# Fitting a minibinder to the greasy and charged surface of FtsE

This site on the cell division ATP-binding protein FtsE mixes exposed hydrophobic side chains with lysines, arginines, acidic groups and open loop backbone. A binder has to cover the greasy parts without stranding the polar groups away from water. Our candidate is a helical minibinder of 65 residues. All structures and outcomes here are computed predictions, and none has been checked at the bench.

The target sequence: MPNVVEARDLSLSYEKGHTVIEKANFNIRKGEFVFITGPSGSGKSTLLKSMYGSIKPTFGLLKVGELDLNTVSTSNLQELRTHLGIVFQDYKLVNEWTVAKNVALPLMIAGYSMDLQQTQVQRLLKHVKLGDYANRYPFELSGGEQQRVGVARALAKNPMMILADEPTGNLDDYSSNVIWDLLENACVQLQTTVVVVTHKIPMVFSLPYRHLILENKGVYEVH

The starting binder: MSEEVFPILKEYVVLIFKRVAKKAGEPFDKEKVSKFLDENPEQLVDISLMNDAYTLKKYKKIRYS

Predicted starting complex, target first:
Amino acid sequence: MPNVVEARDLSLSYEKGHTVIEKANFNIRKGEFVFITGPSGSGKSTLLKSMYGSIKPTFGLLKVGELDLNTVSTSNLQELRTHLGIVFQDYKLVNEWTVAKNVALPLMIAGYSMDLQQTQVQRLLKHVKLGDYANRYPFELSGGEQQRVGVARALAKNPMMILADEPTGNLDDYSSNVIWDLLENACVQLQTTVVVVTHKIPMVFSLPYRHLILENKGVYEVH
Amino acid sequence: MSEEVFPILKEYVVLIFKRVAKKAGEPFDKEKVSKFLDENPEQLVDISLMNDAYTLKKYKKIRYS
């Protein structure tokens, strides 16, 4: 399977002078499910942000979707981002918008007609078991329901890769298992590459997965 | 970015700043944020992808500049 992410001698800094990753070597292939773990402050979120170009390498190579993120043009980076789905720990939903409008955001940016947006949003909400929630607002939803809206939004354009930052960090066990099932389904049914930053891998995860650990500024694979 | 997409993404980003400022107990200055985004449209997508900690840091730079 082709690489979706390739890192060679990769170094990353949170900000100037604050190196969190040094000389990391790893790859992630199409259709893989990958957990990235490590203690607080180890650079998990920094590594994830580098994969959608929010943090550029300070040294070495980072390629995502065949693009070298050190040299990528702004235009090509924005195009790459249209093929990525991001799931945020804090949901990043706006309370002033309906659930439907929050899910539709990637479709609006892509220029979908209003009819197509409405059709896709209803399909996505049904998929995450929120079919009757289109006209509700995020403040009316539980954290688990809000995260399901976030997953629906991340899936809206059938991305090549989902990047999930602590996707269950604010959720109880039941709600967490629903989120894991949705991410697993994307990997199995759509061949979506899924990369999850978390402090804890769920005990009952049912797919083959790869596990990368951040430790002492290094990135190591657990076998 | 098209003339039709910019207002939509700007509205989204303004509201994310509002949420993050409120969560942090910071007063929200819509006018400064709106002016900043109008003057720096190339940053809009990057800001939309920031986590809350980075968003708050960005907001404080905008508000207190």
């Amino acid at each position: 399977m082709p690489n979706v992410v390739e890192a060679r001698d990769l170094s990353l800094s949170y900000e100037k002078g604050h190196t969190v990753i040094e000389k990391a070597n790893f790859n992630i292939r199409k259709g893989e499910f990958v957990f990235i773990t490590g203690p607080s402050g180890s650079g998990k979120s920094t590594l994830l942000k580098s994969m959608y170009g929010s943090i550029k390498p300070t040294f070495g190579l980072l390629k995502v979707g065949e693009l070298d993120l050190n040299t990528v043009s702004t235009s090509n980076l924005q195009e790459l981002r249209t093929h990525l789905g991001i799931v945020f720990q804090d949901y990043k939903l706006v309370n002033e918008w309906t659930v439907a409008k929050n899910v539709a955001l990637p479709l609006m940016i892509a220029g979908y007609s209003m009819d197509l947006q409405q059709t896709q949003v209803q399909r996505l909400l049904k998929h995450v078991k929120l079919g009757d929630y289109a006209n509700r607002y995020p403040f009316e939803l539980s954290g688990g329901e809000q995260q399901r809206v976030g997953v629906a939004r991340a899936l809206a354009k059938n991305p090549m890769m989902i990047l999930a930052d602590e996707p269950t960090g604010n959720l109880d066990d039941y709600s967490s298992n629903v989120i894991w099932d949705l991410l697993e389904n994307a990997c199995v049914q759509l061949q979506t590459t899924v990369v999850v930053v978390t402090h804890k891998i769920p005990m009952v995860f049912s797919l083959p997965y790869r596990h990368l650990i951040l430790e002492n500024k290094g990135v190591y694979e657990v076998h | 970015m098209s003339e039709e997409v910019f207002p939509i993404l700007k509205e989204y980003v303004v509201l994310i700043f509002k949420r993050v400022a409120k969560k942090a107990g910071e007063p929200f200055d819509k006018e400064k944020v709106s002016k900043f985004l109008d003057e720096n449209p190339e940053q809009l997508v990057d800001i939309s992808l920031m986590n809350d900690a980075y968003t708050l840091k960005k907001y404080k730079k905008i508000r207190y500049s």

The binder meets FtsE with helix 1, helix 3, and the loop leading into helix 4, along with part of that helix. Each round mutates the parent sequence, meaning the best design so far.

## Round 1: I8M

What does a flexible methionine do at position 8 of helix 1? The variant is predicted to bind more weakly. Binder Ile8 rests against target Met108, whereas the mutant cannot be placed reliably. The stiffer, branched isoleucine may suit that contact better, and it stays.

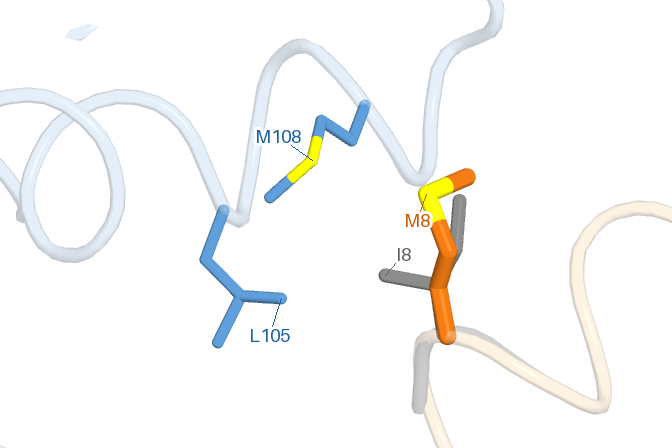
I8M overlaid on the parent's pose near target Leu105 and Met108, with the old side chain gray, the new one orange and target residues blue. These views use one predicted model apiece and draw its polar contacts as dashes; the text follows the consensus of the predictions, so the two can differ.

## Round 2: I8F

How about an aromatic ring at the same position? Predicted binding is again weaker, and no dependable pose shows what replaces the contact with target Met108. Both substitutes are hydrophobic, so shape probably matters here as well as greasiness.

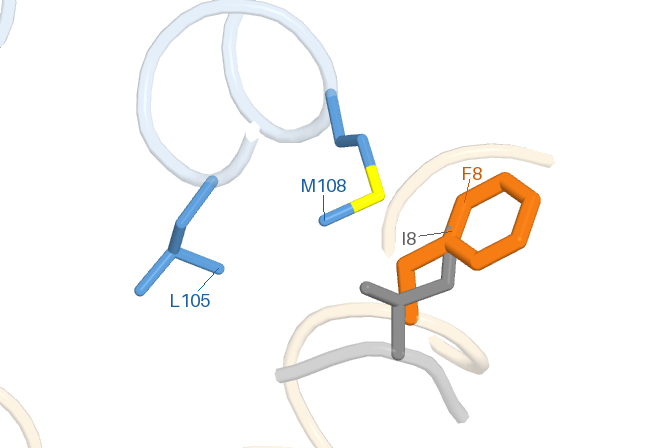
I8F beside target Leu105 and Met108.

## Round 3: L15K/D46S

What if helix 1 gains a charge while helix 3 loses one? The pair is predicted to bind far more weakly. In the parent sequence, Leu15 lies against target Val94, Glu96 and Trp97, and Asp46 forms a salt bridge with target Arg81. The mutant's placement is uncertain, and either change could be responsible.

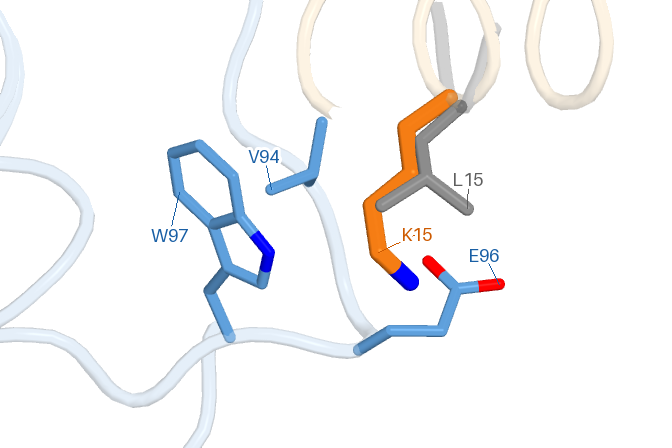
L15K overlaid on the parent's pose, with target Val94, Glu96 and Trp97.

## Round 4: Y54E

How does an acid compare with tyrosine on helix 4? This variant is predicted to bind more tightly. Binder Tyr54 leans on target Tyr14 and Lys49; glutamate keeps the lysine contact and adds a salt bridge to it. That pairing seems to outweigh losing both the tyrosine contact and a bridge from binder Lys57 to target Glu15. Y54E joins the parent sequence.

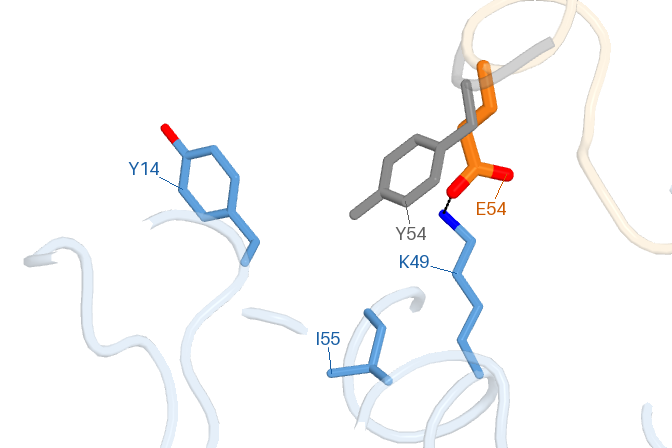
Y54E among target Tyr14, Lys49 and Ile55.

## Round 5: L49H

What happens when histidine replaces a leucine on helix 3? Modelled binding becomes much weaker. Binder Leu49 nestles against target Tyr52 and Arg81, while the histidine variant finds no convincing pose. A polar imidazole may be costly to pull out of water at this spot.

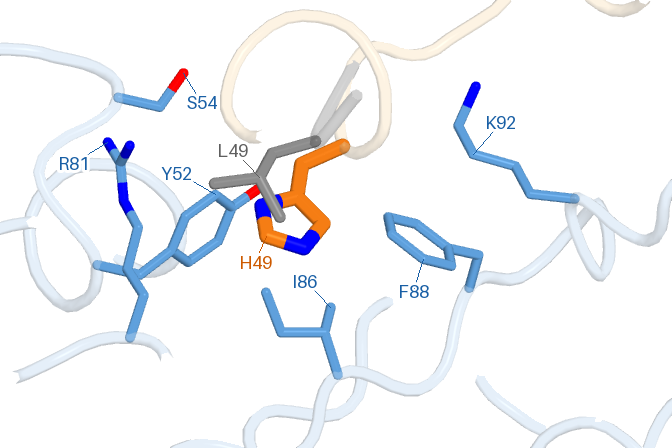
L49H with target Tyr52, Arg81, Ile86 and Phe88.

## Round 6: Y12L/D52E

What comes of pairing a smaller side chain on helix 1 with a longer acid on helix 4? The result is expected to bind far more weakly. Binder Tyr12 touches target Val94, Trp97 and Leu105 and hydrogen-bonds to the backbone of target Lys92. Binder Asp52 makes a backbone hydrogen bond with target Asp90, despite their like charges. The mutant lacks a trustworthy pose, and the two effects cannot be separated.

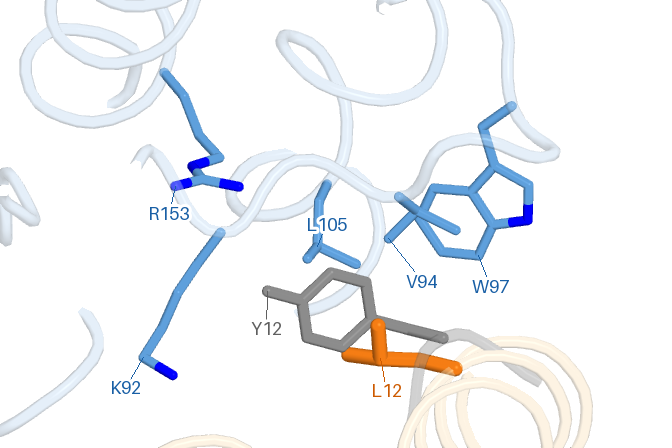
Y12L with target Lys92, Val94, Trp97 and Leu105.

## Round 7: L15R

Does arginine suit position 15 of helix 1? It is predicted to bind far more weakly, with no settled placement. Binder Leu15 covers target Val94 and Trp97 as well as Glu96. A nearby acid apparently cannot compensate for putting a charge on that largely nonpolar patch.

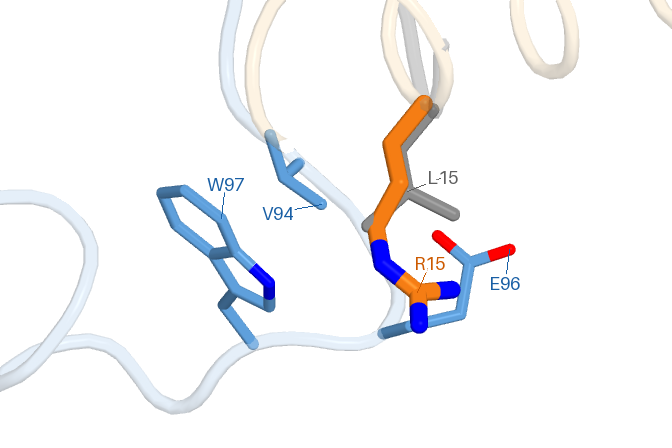
L15R facing target Val94, Glu96 and Trp97.

## Round 8: Y12F/M50L

What if Tyr12 of the binder loses its hydroxyl and a loop methionine becomes leucine? Predicted affinity falls steeply, and the pose becomes uncertain. Binder Tyr12 and Met50 both hydrogen-bond with target Lys92, the methionine through its backbone. Phenylalanine cannot make the hydroxyl's bond, but an altered loop could also explain the loss.

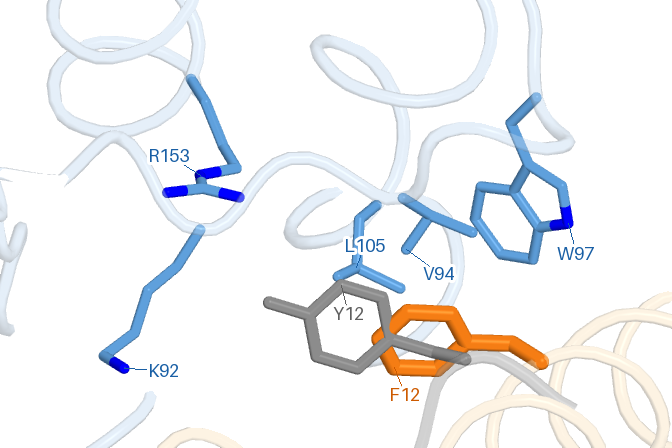
Y12F near target Lys92, Val94, Trp97 and Arg153.

## Round 9: I16L

Does moving one methyl branch on helix 1 matter? Yes: the variant is predicted to bind far more tightly. Both isomers contact target Lys92 and Val94, but new hydrogen bonds appear from binder Tyr12 to target Arg153 and from binder Arg19 to the backbone of target Asp90. Leucine, which generally favors helices, may let this one seat better. I16L is carried forward.

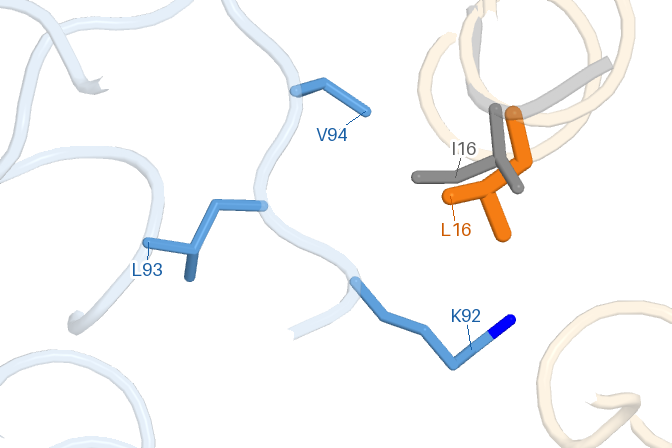
I16L against target Lys92, Leu93 and Val94.

## Round 10: E11M

How does a hydrophobic side chain fare in place of this helix 1 acid? Computed binding is much weaker. Binder Glu11 lies against target Trp97, hydrogen-bonds to it and forms a salt bridge with target Lys101. Methionine only grazes the tryptophan, suggesting that the polar interactions give this position its value.

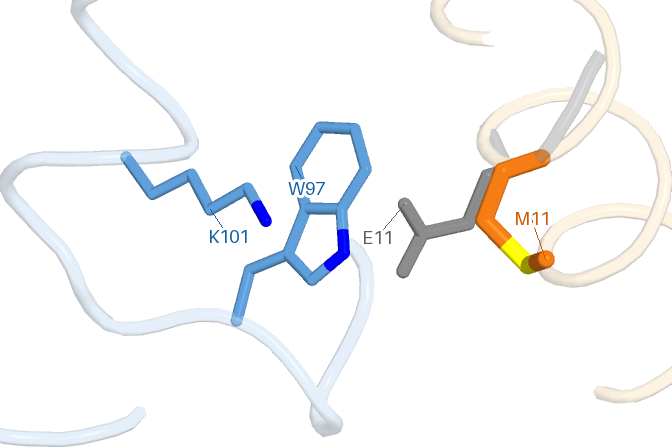
E11M beside target Trp97 and Lys101.

## Round 11: L16Q/S48W

What do a glutamine on helix 1 and a tryptophan on helix 3 do together? The design is predicted to bind far more weakly and has no clear pose. Binder Leu16 contacts target Lys92 and Val94, and the backbone of binder Ser48 bonds to that same lysine. Added polarity, added bulk or both could disturb this region.

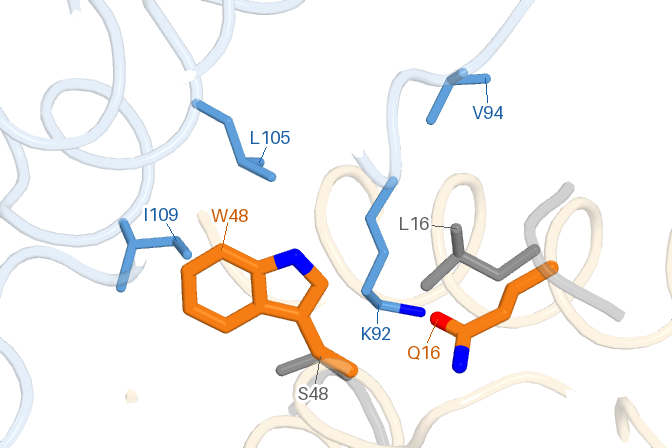
L16Q/S48W with target Lys92, Val94, Leu105 and Ile109.

## Round 12: L16W

And tryptophan alone at position 16? Expected binding weakens sharply, leaving the binder's position unresolved. The space that leucine occupies against target Lys92 and Val94 may be too tight for an indole, consistent with a site that distinguishes even leucine from isoleucine.

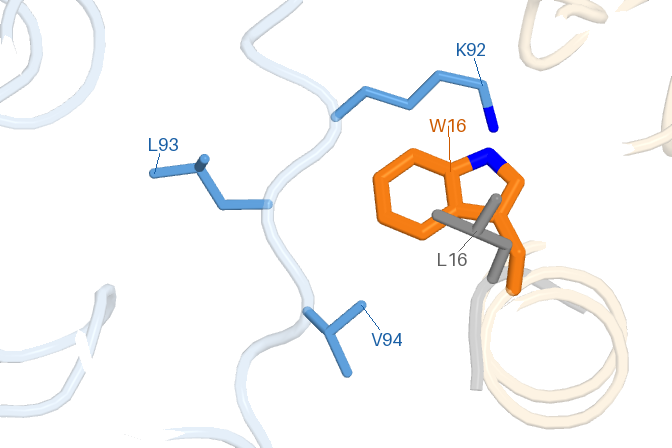
L16W next to target Lys92, Leu93 and Val94.

## Round 13: Y12L/L16I

What follows from leucine at position 12 and a return to isoleucine at 16? This combination is predicted to bind far more weakly and cannot be positioned with confidence. Leucine lacks the hydroxyl that binder Tyr12 offers to target Lys92 and Arg153. L16I also undoes the gain of round 9, so both mutations plausibly contribute.

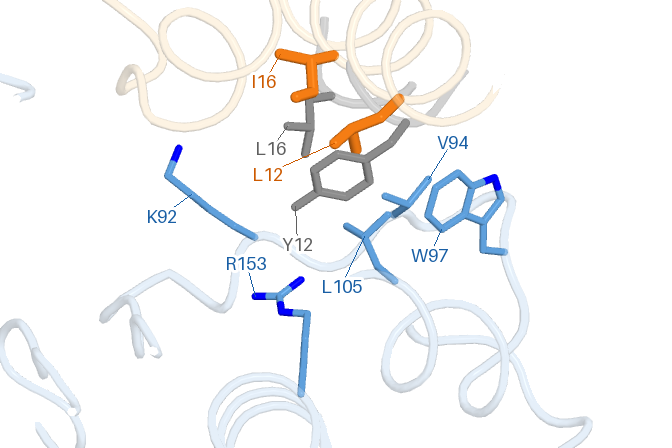
Y12L/L16I among target Lys92, Val94, Trp97 and Arg153.

## Round 14: N51D/K61E

What does extra negative charge in the loop and helix 4 bring? Tighter predicted binding. Binder Asn51 only brushes target Lys49 and Asp90, whereas aspartate forms a salt bridge with that lysine. Binder position 61 makes no lasting target contact either way. The bridge is the visible explanation, though neither mutation is tested alone. Both enter the parent sequence.

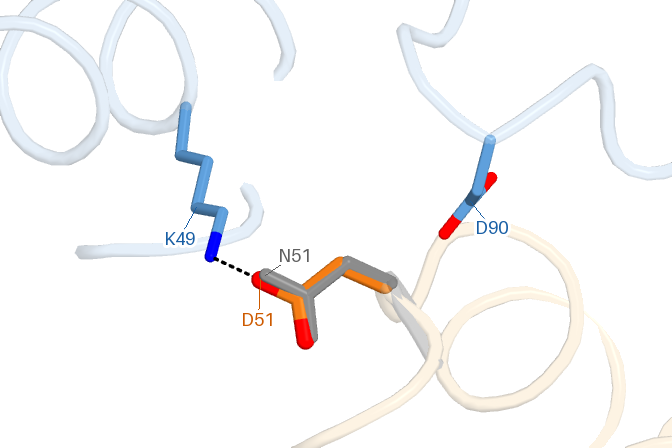
N51D with target Lys49 and Asp90.

## Round 15: D46Y

How does helix 3 respond to tyrosine in place of aspartate? The variant is predicted to bind far more weakly. The salt bridge to target Arg81 gives way to contacts with target Thr74 and Gln78, and the binder shifts. Some new contacts form, but binder Val5 leaves target Ile109 and binder Tyr12 loses its hydrogen bonds. The bridge may help hold the whole interface in register.

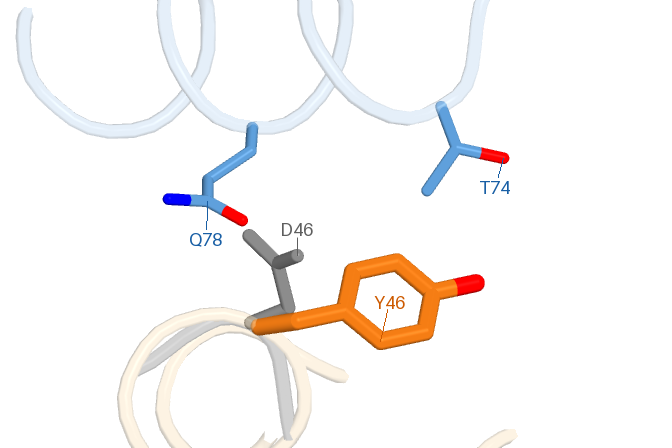
D46Y near target Thr74 and Gln78, with the old binder overlaid on the new pose.

## Round 16: Y12L/S48F

What if helix 1 gives up a ring and helix 3 gains one? Modelled affinity drops a long way. Binder Leu12 retains the tyrosine's hydrophobic contacts without its hydrogen bonds. Binder Phe48 keeps its backbone bond and reaches target Phe88, Lys92 and Leu105, yet binder Leu16 loses its contacts and binder Leu15 leaves target Trp97. The new packing seems not to repay those losses.

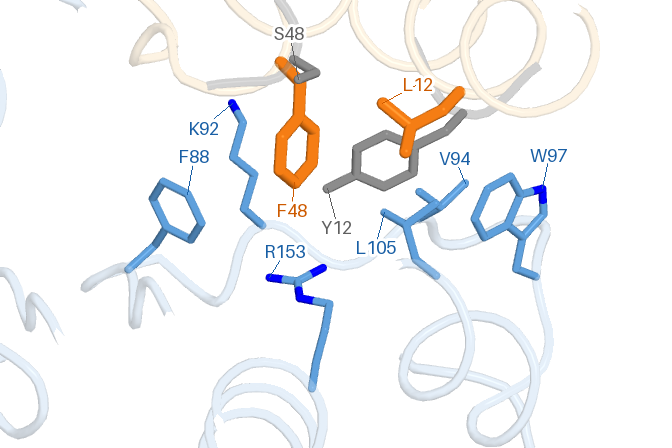
Y12L/S48F with target Phe88, Lys92, Val94, Trp97 and Leu105.

## Round 17: L49Y

How does tyrosine do at position 49 of helix 3? Predicted binding is essentially unchanged, so the parent sequence keeps leucine. Tyrosine preserves the contacts with target Tyr52 and Arg81 and adds target Ile86, perhaps offering more nonpolar surface than histidine can. Elsewhere, binder Lys57 regains its bridge to target Glu15 while binder Asp51 nears the like-charged target Asp165, effects that may cancel.

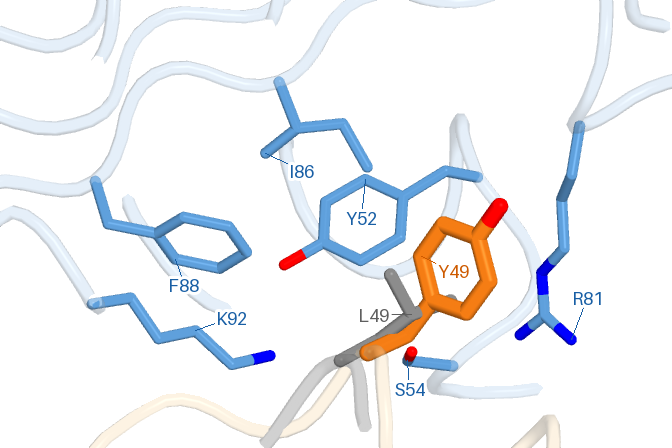
L49Y among target Tyr52, Arg81, Ile86 and Phe88.

## Round 18: L15K/S48D

What do a lysine on helix 1 and an aspartate on helix 3 produce? A design predicted to bind far more weakly. Binder Asp48 trades the backbone bond to target Lys92 for a salt bridge with target Lys157 and contacts with target Leu105 and Ile109. In the shifted pose, binder Lys15 scarcely reaches target Glu96, and binder Glu11 parts from target Trp97. Either mutation could drive the rearrangement.

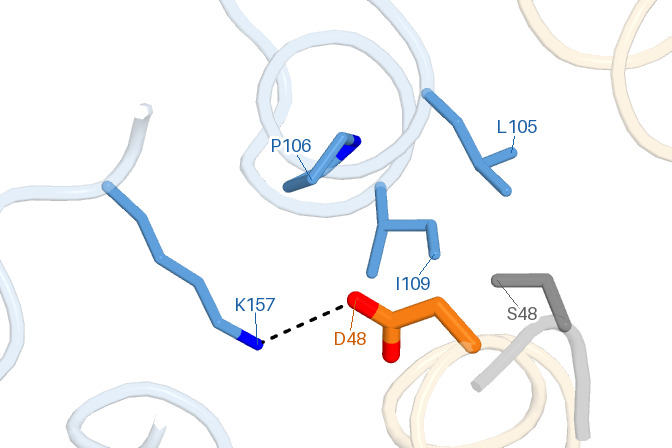
S48D near target Leu105, Ile109 and Lys157, with the old binder overlaid on the new pose.

## The best design: I16L/N51D/Y54E/K61E

The design carrying these four mutations is predicted to bind far more tightly than the start, with a confidently modelled interface.

Its sequence: MSEEVFPILKEYVVLLFKRVAKKAGEPFDKEKVSKFLDENPEQLVDISLMDDAETLKKYKEIRYS

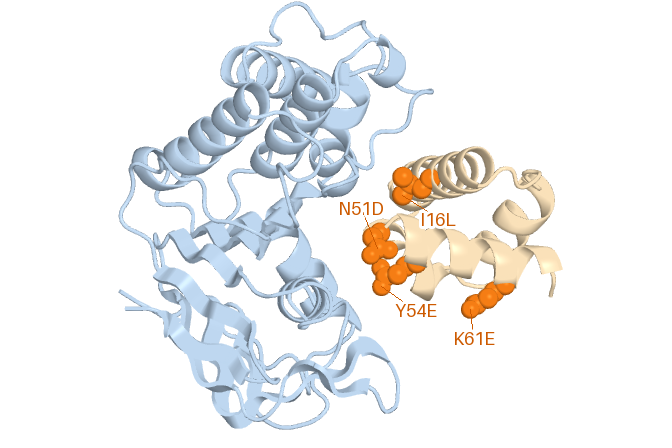
The final complex, with FtsE pale blue, the binder pale orange and side chains that differ from the start as orange spheres.

## What FtsE wants from a binder

On helix 1, the predictions favor closely fitted aliphatic side chains: Ile8 against target Met108, and Leu15 and Leu16 around target Val94. Polar partners accompany them, with binder Glu11 engaging target Trp97 and Lys101, and binder Tyr12 combining packing with hydrogen bonds. Every variant lacking that tyrosine fares much worse, although each carries a second mutation.

Further along the binder, the predictions favor acids facing the target's bases: Asp46 for target Arg81, and Glu54 and probably Asp51 for target Lys49. Binder position 49 accepts leucine or tyrosine. Serine remains the safest choice at 48, though its replacements appear only in double mutants.

The changes to avoid, according to the models, are methionine or phenylalanine at binder position 8, positive charge at 15, isoleucine or great bulk at 16, histidine at 49, and trading the salt bridges at 11 or 46 for hydrophobic surface.